# Reshaping a helical minibinder against an HMA domain

The starting design was a 76-residue minibinder with three helices, two of which rested against the target, an HMA domain-containing protein.

Target sequence: MKTVTLNIEGMTCGGCVNSVTRILEAVEGVEKAHVDLASGRAVINIAEGKTDTAQLIEAIENAGFDASLPA

Starting binder sequence: SDEEREFLVMIAKEFRRRVERHGARSAEEVERVREKIERQAENMMRDEGLDSDEFREAVRQQLRENEKNIIDEINN

Folding the sequences together gives this model.
């Protein structure tokens, strides 16, 4: 199990948190996702070999949100 | 409804913030941002239960109006 941290831009409301959490949890290999509104960060526990950081970013971007690696 | 009005206000603000954040400077670049934020809005409307055909069209129309206004500002 590996932990991925992403920055999600535009996290201004609870609805955004709910949608991003659902999108991440739907990705095969995601065991747990926590999205923090105040920081705009998602902390995701993944099963290595089933998914990776790039697939998580792609899923979020395809849903219309902006995701990036934290600086 | 109040939820619908709040959603429209929020999505319009996020559109402008995203245009600024991405440095969009042409009509084509703004259009790409609008297309992406339309996907965000669809996911949020579904998750919040604001997913009527009438409201989805209202959101689409507002985003196209916002897009036009932003492009006009760029051309000035």
């Amino acid at each position: 199990m590996k932990t991925v941290t992403l920055n999600i831009e535009g996290m201004t409301c609870g609805g955004c948190v709910n949608s991003v959490t659902r999108i991440l949890e739907a990705v095969e290999g995601v065991e747990k996702a926590h999205v923090d509104l105040a920081s705009g960060r998602a902390v995701i526990n993944i099963a290595e070999g089933k998914t990776d950081t790039a697939q998580l970013i792609e899923a979020i971007e395809n849903a219309g949100f902006d995701a990036s690696l934290p600086a | 409804s109040d939820e619908e009005r709040e959603f429209l206000v929020m999505i319009a603000k996020e559109f402008r913030r995203r245009v600024e954040r991405h440095g969009a400077r042409s009509a084509e670049e703004v259009e790409r941002v609008r297309e992406k934020i339309e996907r965000q809005a669809e996911n949020m409307m579904r998750d919040e239960g604001l997913d009527s055909d009438e409201f989805r069209e209202a959101v689409r129309q507002q985003l196209r109006e916002n897009e036009k206004n932003i492009i006009d500002e760029i051309n000035n």

Nothing was measured in a laboratory: all structures and outcomes described here were computed.

Binder helix 2 ran across the target. Its Lys36, Arg39 and Gln40 met the target's stretch from Glu61 to Asp66, where a helix gave way to a loop. Farther along, binder Asn43, Met44 and Asp47 faced the target helix running through Gly15, Ser19 and Arg22. From binder helix 1, Arg18, Arg21 and His22 converged on target Asp66.

Each candidate carried binder substitutions made in the working design, meaning the best design up to that point.

## The target loop from Gly64 to Asp66

The first candidate combined Q40E and E67K, and predicted binding was greatly reduced. Binder Gln40 had lain against target Gly64 and Phe65, with a hydrogen bond between its backbone and that of target Ala63, while binder Glu67 had no lasting contact. The candidate could not be placed reliably. A negative charge near target Asp66 may have been unfavorable, although the two substitutions were not tested separately.

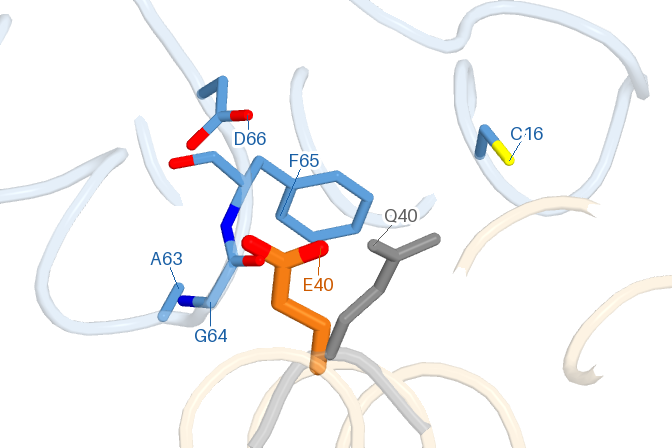
Q40E laid onto the earlier design's pose near target Ala63, Gly64, Phe65 and Asp66, with the old side chain in gray, the new one in orange and target residues in blue. Throughout, dashed lines are the polar contacts of just the one model drawn; the text counts only contacts that most of the models share.

H22F with Q40L was predicted to be very harmful. Binder Leu40 kept the contacts of the glutamine, but Phe22 gave up the histidine's hydrogen bond to target Asp66, which a phenyl ring cannot supply. Binder Met44 also lost its packing against target Gly15 and Phe65. Either loss could have contributed.

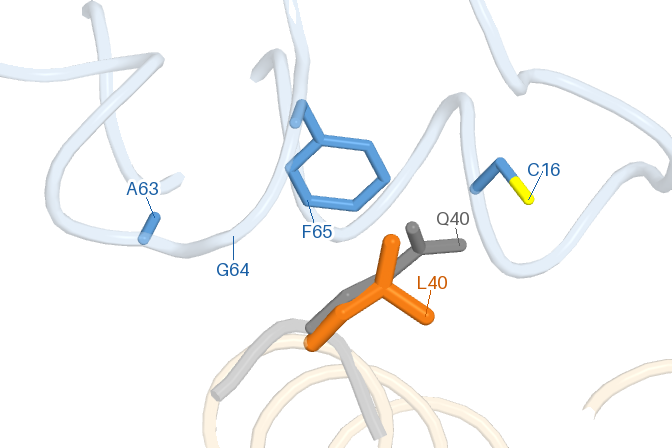
Q40L beside target Cys16, Ala63, Gly64 and Phe65.

## Between target Asp66 and the Ser19 helix

The candidate carrying R18Y and D47S was expected to be a much weaker binder. Binder Arg18 had formed a salt bridge with target Asp66 and a hydrogen bond to the backbone of target Gly64. Binder Asp47 had hydrogen-bonded to target Ser19 and paired with target Arg22. No dependable complex emerged, perhaps because charge pairs were removed at both ends of the interface.

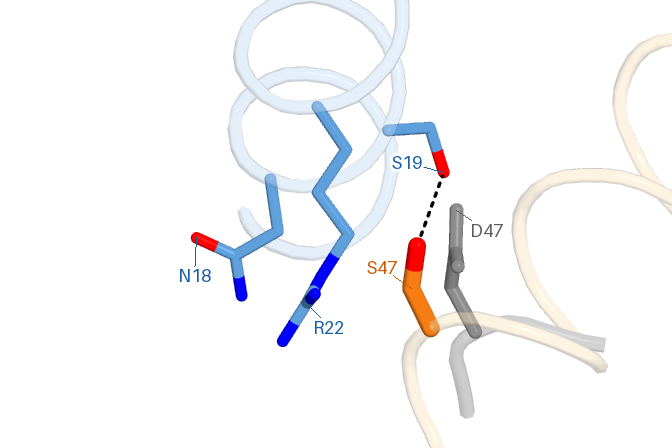
D47S facing target Asn18, Ser19 and Arg22.

Pairing R18Y with M44Y was predicted to weaken binding sharply. The flexible binder Met44 had fitted against target Gly15, Cys16 and Phe65, a site that may be too tight for a rigid tyrosine ring. The new binding geometry was uncertain, however, and R18Y could equally have been responsible.

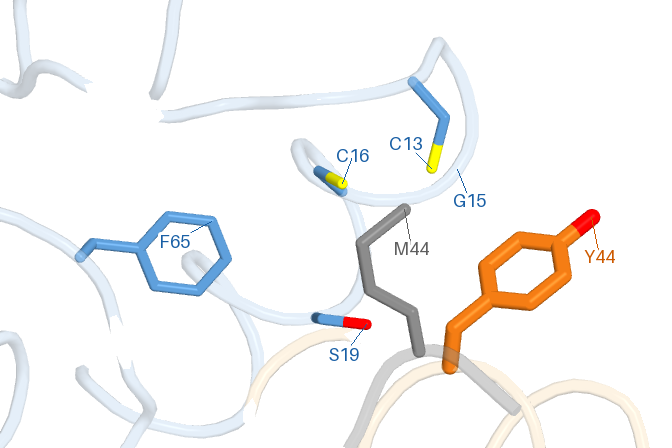
M44Y among target Cys13, Gly15, Cys16, Ser19 and Phe65.

With R21F and D47E, predicted binding was far lower. Binder Arg21 had touched target Glu9 and formed a salt bridge with target Asp66, a pairing unavailable to phenylalanine. Glutamate preserved the charge at binder position 47, but its extra carbon might have carried the carboxylate past target Ser19 and Arg22. The model was too uncertain to confirm either idea.

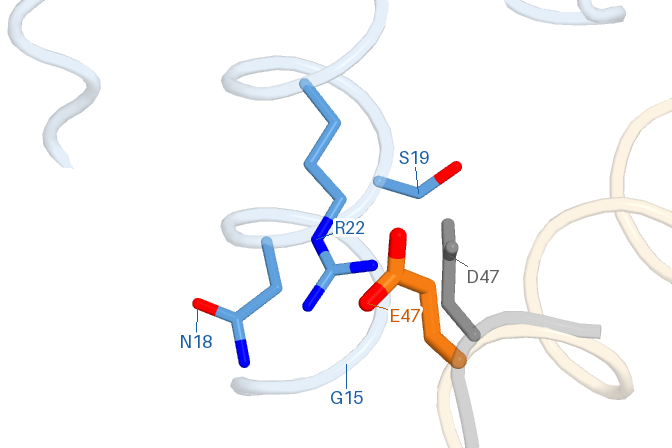
D47E near target Gly15, Asn18, Ser19 and Arg22.

The neighboring substitutions D47H and E48H were predicted to be strongly harmful. Binder Glu48 had only grazed target Gly15, so losing the salt bridge from binder Asp47 to target Arg22 seemed the likelier cause. Where the histidines would sit could not be established.

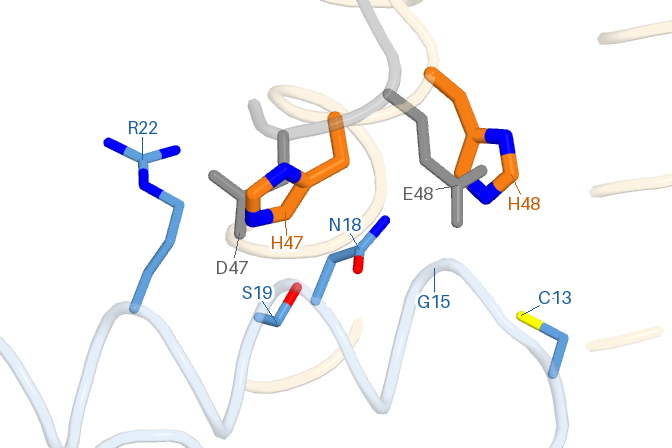
D47H and E48H alongside target Gly15, Asn18, Ser19 and Arg22.

## Along binder helix 2

N43H together with M44L reduced predicted binding, though less severely. Binder Asn43 had hydrogen-bonded to target Arg22 and the backbone of target Ala63, linking the two target helices. His43 merely rested against target Ile23 and Ala63. Binder Leu44 kept target Gly15 and Cys16 but traded Phe65 for Cys13, and binder Asp47 stopped packing against target Arg22. The new nonpolar contacts apparently did not make up for what was lost.

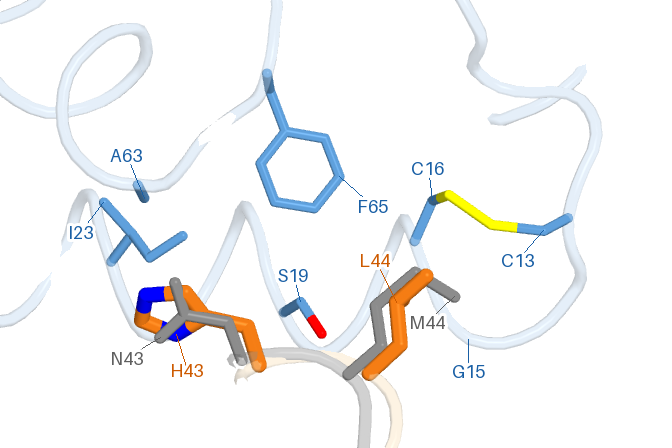
N43H and M44L with target Cys13, Gly15, Cys16, Ile23, Ala63 and Phe65.

K36Q and D47E gave a candidate expected to bind far more weakly. Binder Lys36 had lain against target Glu61 and Gly64 and formed salt bridges with target Glu61 and Asp66. Neutral glutamine could not balance those acids, a plausible cost, though no trustworthy arrangement was found. D47E again came with a partner, so its own effect stayed unknown.

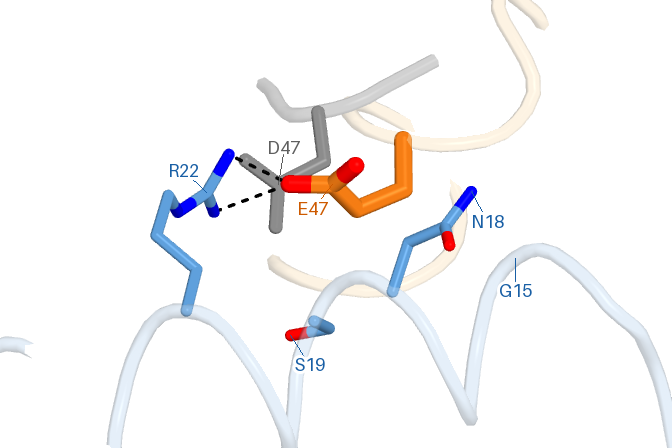
D47E opposite target Asn18, Ser19 and Arg22.

Combining R39Q with N43F was predicted to weaken binding greatly. Binder Arg39 had donated hydrogen bonds to the backbone of target Glu61 and Asn62. At binder position 43, phenylalanine could not reproduce the asparagine's polar links to target Arg22 and Ala63, and its bulk may have crowded the site. The candidate's placement was unresolved, and the starting sequence remained the working design.

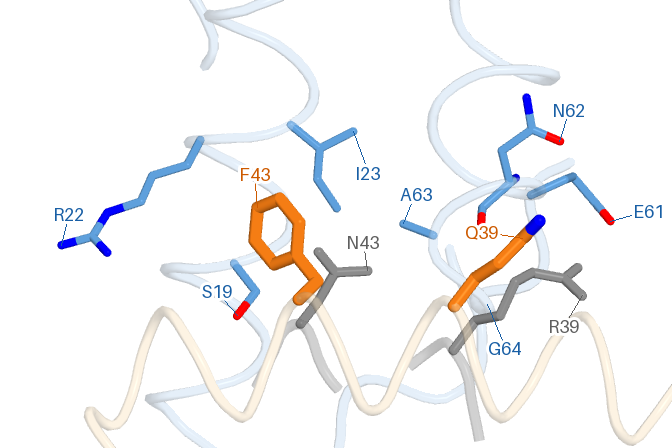
R39Q and N43F near target Arg22, Ile23, Glu61, Asn62 and Ala63.

## The backbone of target Ala63 and Gly64

With R18M and Q40R, predicted binding was improved. Binder Arg40 retained the backbone hydrogen bond to target Ala63 and the packing against target Gly64 and Phe65, and it added a hydrogen bond to the Gly64 backbone. Binder Met18 only brushed target Gly64 and Asp66, giving up the former arginine's hydrogen bond and salt bridge.

In effect, the arginine serving target Gly64 moved from binder helix 1 to helix 2. A long, positive hydrogen-bond donor plausibly suited this exposed backbone beside an acid, although the gain belonged to the pair. Both substitutions entered the working design.

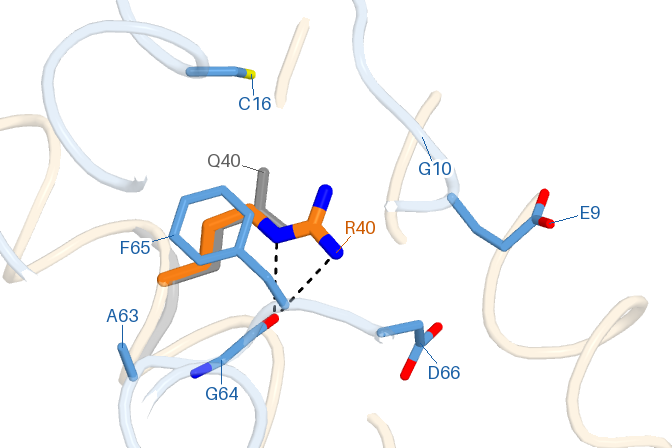
Q40R against target Ala63, Gly64, Phe65 and Asp66.

E14W with R40E was predicted to be highly harmful. Binder Glu14 had made only glancing contact with target Gly10 and Thr12, whereas Arg40 lay at the center of the interface. A glutamate side chain cannot donate the hydrogen bond to target Gly64 and might be repelled by target Asp66. As with Q40E, no reliable complex was obtained, which suggested that an acid suited this position poorly, though the bulky tryptophan may also have mattered.

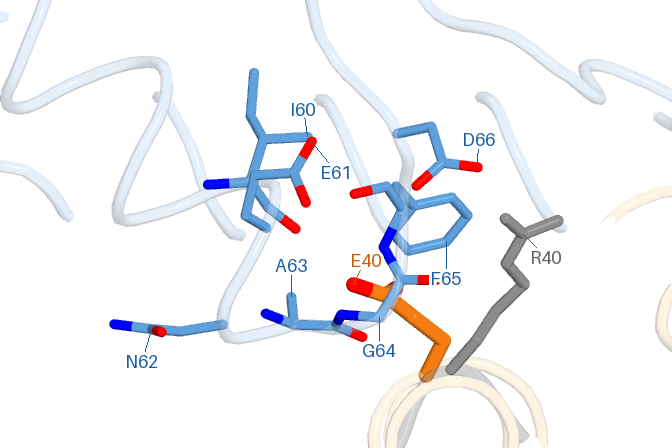
R40E laid onto the earlier design's pose beside target Glu61, Ala63, Gly64, Phe65 and Asp66.

## The surface from target Cys16 to Arg22

The candidate with M44I and R46F was expected to be a stronger binder. Binder Ile44 preserved the methionine's packing against target Gly15, Cys16 and Phe65, and in this model its backbone hydrogen-bonded to target Ser19. Binder Arg46 had no stable contact in the working design, and in the starting model it had stood close to the like charge of target Arg22. Phe46 lay against that arginine, as aromatic rings often do.

Nearby, binder Asn43 gained a backbone hydrogen bond to target Ser19 and binder Glu48 gained a hydrogen bond to target Asn18, while binder Lys36 lost one to the backbone of target Phe65. This end of helix 2 may have settled more snugly, and both substitutions were carried forward.

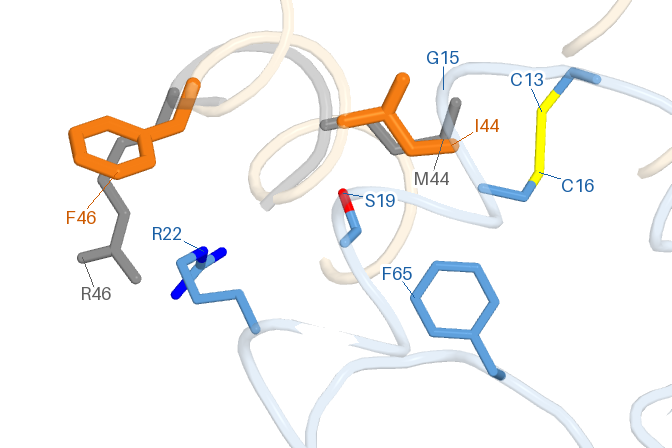
M44I and R46F with target Gly15, Cys16, Ser19, Arg22 and Phe65.

## Binder helix 3 and the middle of helix 2

Q62R and N66D left predicted binding essentially unchanged. Both positions lay on binder helix 3, and neither engaged the target before or after, which probably explained why new charges were tolerated. The substitutions were not kept.

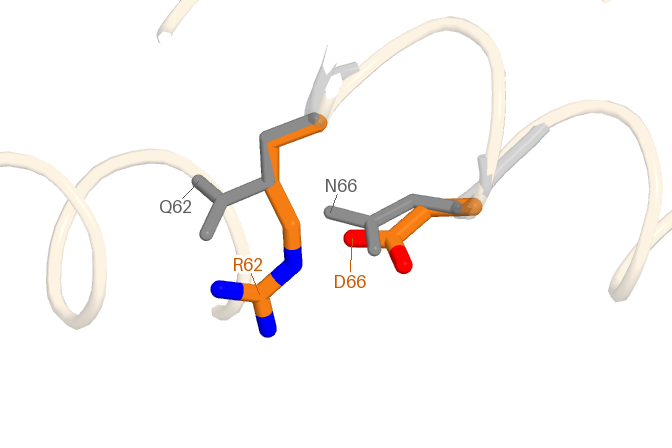
Q62R and N66D on the binder, with no target residue close enough to be drawn.

E3R with R39I was predicted to be helpful. Binder position 3, on helix 1, had no lasting target contact with either side chain. Binder Arg39 had by then been hydrogen-bonding only to the backbone of target Asn62, and Ile39 replaced that bond with packing against target Ala63 and Gly64.

Such small target residues leave a surface that a branched, nonpolar side chain can cover closely, which may be worth more than a hydrogen bond competing with water. R39I was thus the likelier contributor, but an indirect effect of the charge reversal could not be excluded. Both joined the working design.

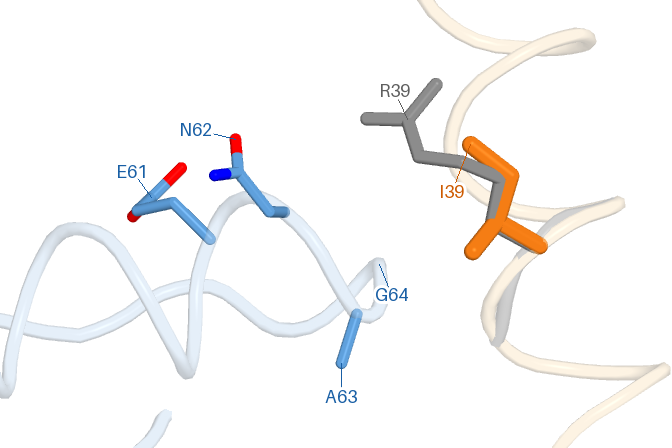
R39I beside target Glu61, Asn62, Ala63 and Gly64.

## The charged positions of helix 2

After K36N and E48H, predicted binding was greatly reduced. Binder Asn36 lost the lysine's salt bridges to target Glu61 and Asp66, and binder His48 lost the glutamate's packing against target Gly15 and hydrogen bond to target Asn18. Neither new residue held a contact, and the binder adopted a different position on the target. The original pair may have helped keep helix 2 aligned.

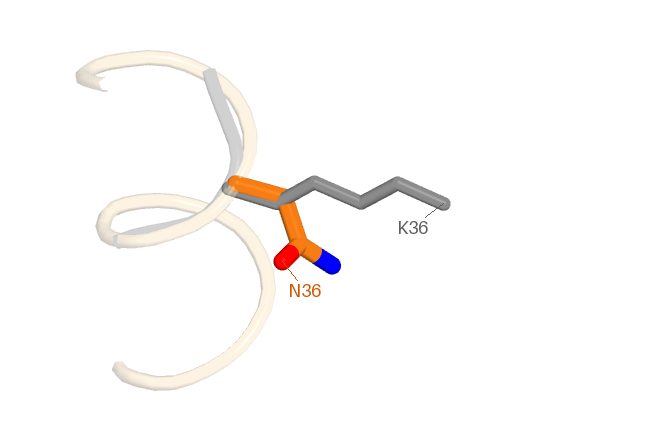
K36N with the old binder laid onto the new pose and no target residue close enough to be drawn.

D47A plus E48R was predicted to weaken binding severely. Binder Ala47 barely reached target Gly15, Asn18 and Ser19, and it offered neither the hydrogen bond to Ser19 nor the salt bridge to target Arg22. Binder Arg48 still lay against target Gly15 but no longer bonded to Asn18. Binder Asn43 also lost its hydrogen bonds to target Ser19 and Arg22, suggesting that these polar contacts supported one another.

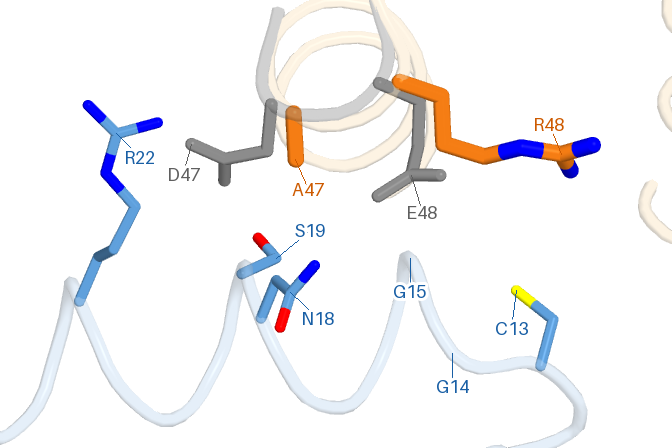
D47A and E48R facing target Gly15, Asn18, Ser19 and Arg22.

The candidate bearing D47M and E48Q was expected to be a weaker binder. Binder Met47 covered target Asn18, Ser19 and Arg22 without the aspartate's hydrogen bond or salt bridge, while binder Gln48 kept contact with target Gly15 but lost the bond to Asn18. Retained packing may explain why the setback was smaller than with alanine and arginine. The working design stayed as it was.

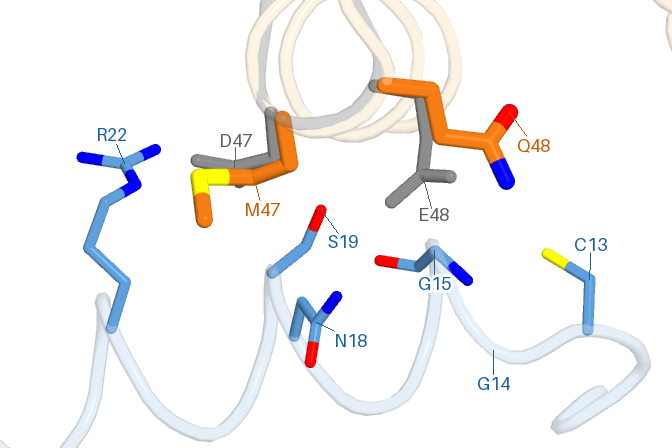
D47M and E48Q next to target Gly15, Asn18, Ser19 and Arg22.

## The whole interface

The best design overall carried E3R, R18M, R39I, Q40R, M44I and R46F. Its predicted binding was greatly improved over the start, and its interface was modelled with confidence.

Final binder sequence: SDREREFLVMIAKEFRRMVERHGARSAEEVERVREKIEIRAENIMFDEGLDSDEFREAVRQQLRENEKNIIDEINN

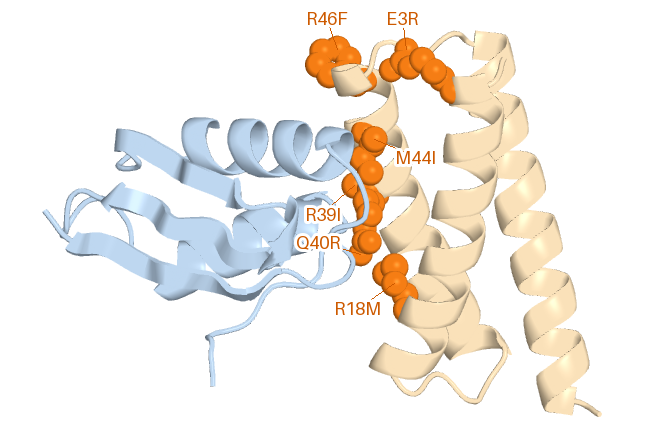
The final complex, with the target in pale blue, the binder in pale orange and side chains that differ from the start as orange spheres.

The predictions favored a binder helix with complementary charges at either end of its contact face and close packing between them. At one end, binder Lys36 paired with target Glu61 and Asp66, while Arg21 and His22 from binder helix 1 also engaged that aspartate. At the other, the short acid of binder Asp47 met target Ser19 and Arg22, and binder Glu48 bonded to target Asn18.

Between these ends, the favored binder had a branched nonpolar residue at position 39 over target Ala63 and Gly64, and a long positive donor at 40 for the Gly64 backbone. It kept a small amide at 43 linking target Arg22 and Ala63, placed a compact nonpolar residue at 44 that reached target Phe65 as well as Gly15 and Cys16, and set an aromatic ring at 46 against target Arg22.

The predictions argued against an acid at binder position 40, aromatic rings at 43 or 44, tyrosine at 18, and replacing binder Arg21, His22, Lys36, Glu48 or especially Asp47. Because substitutions always came in pairs, each of these single-position preferences remained an inference.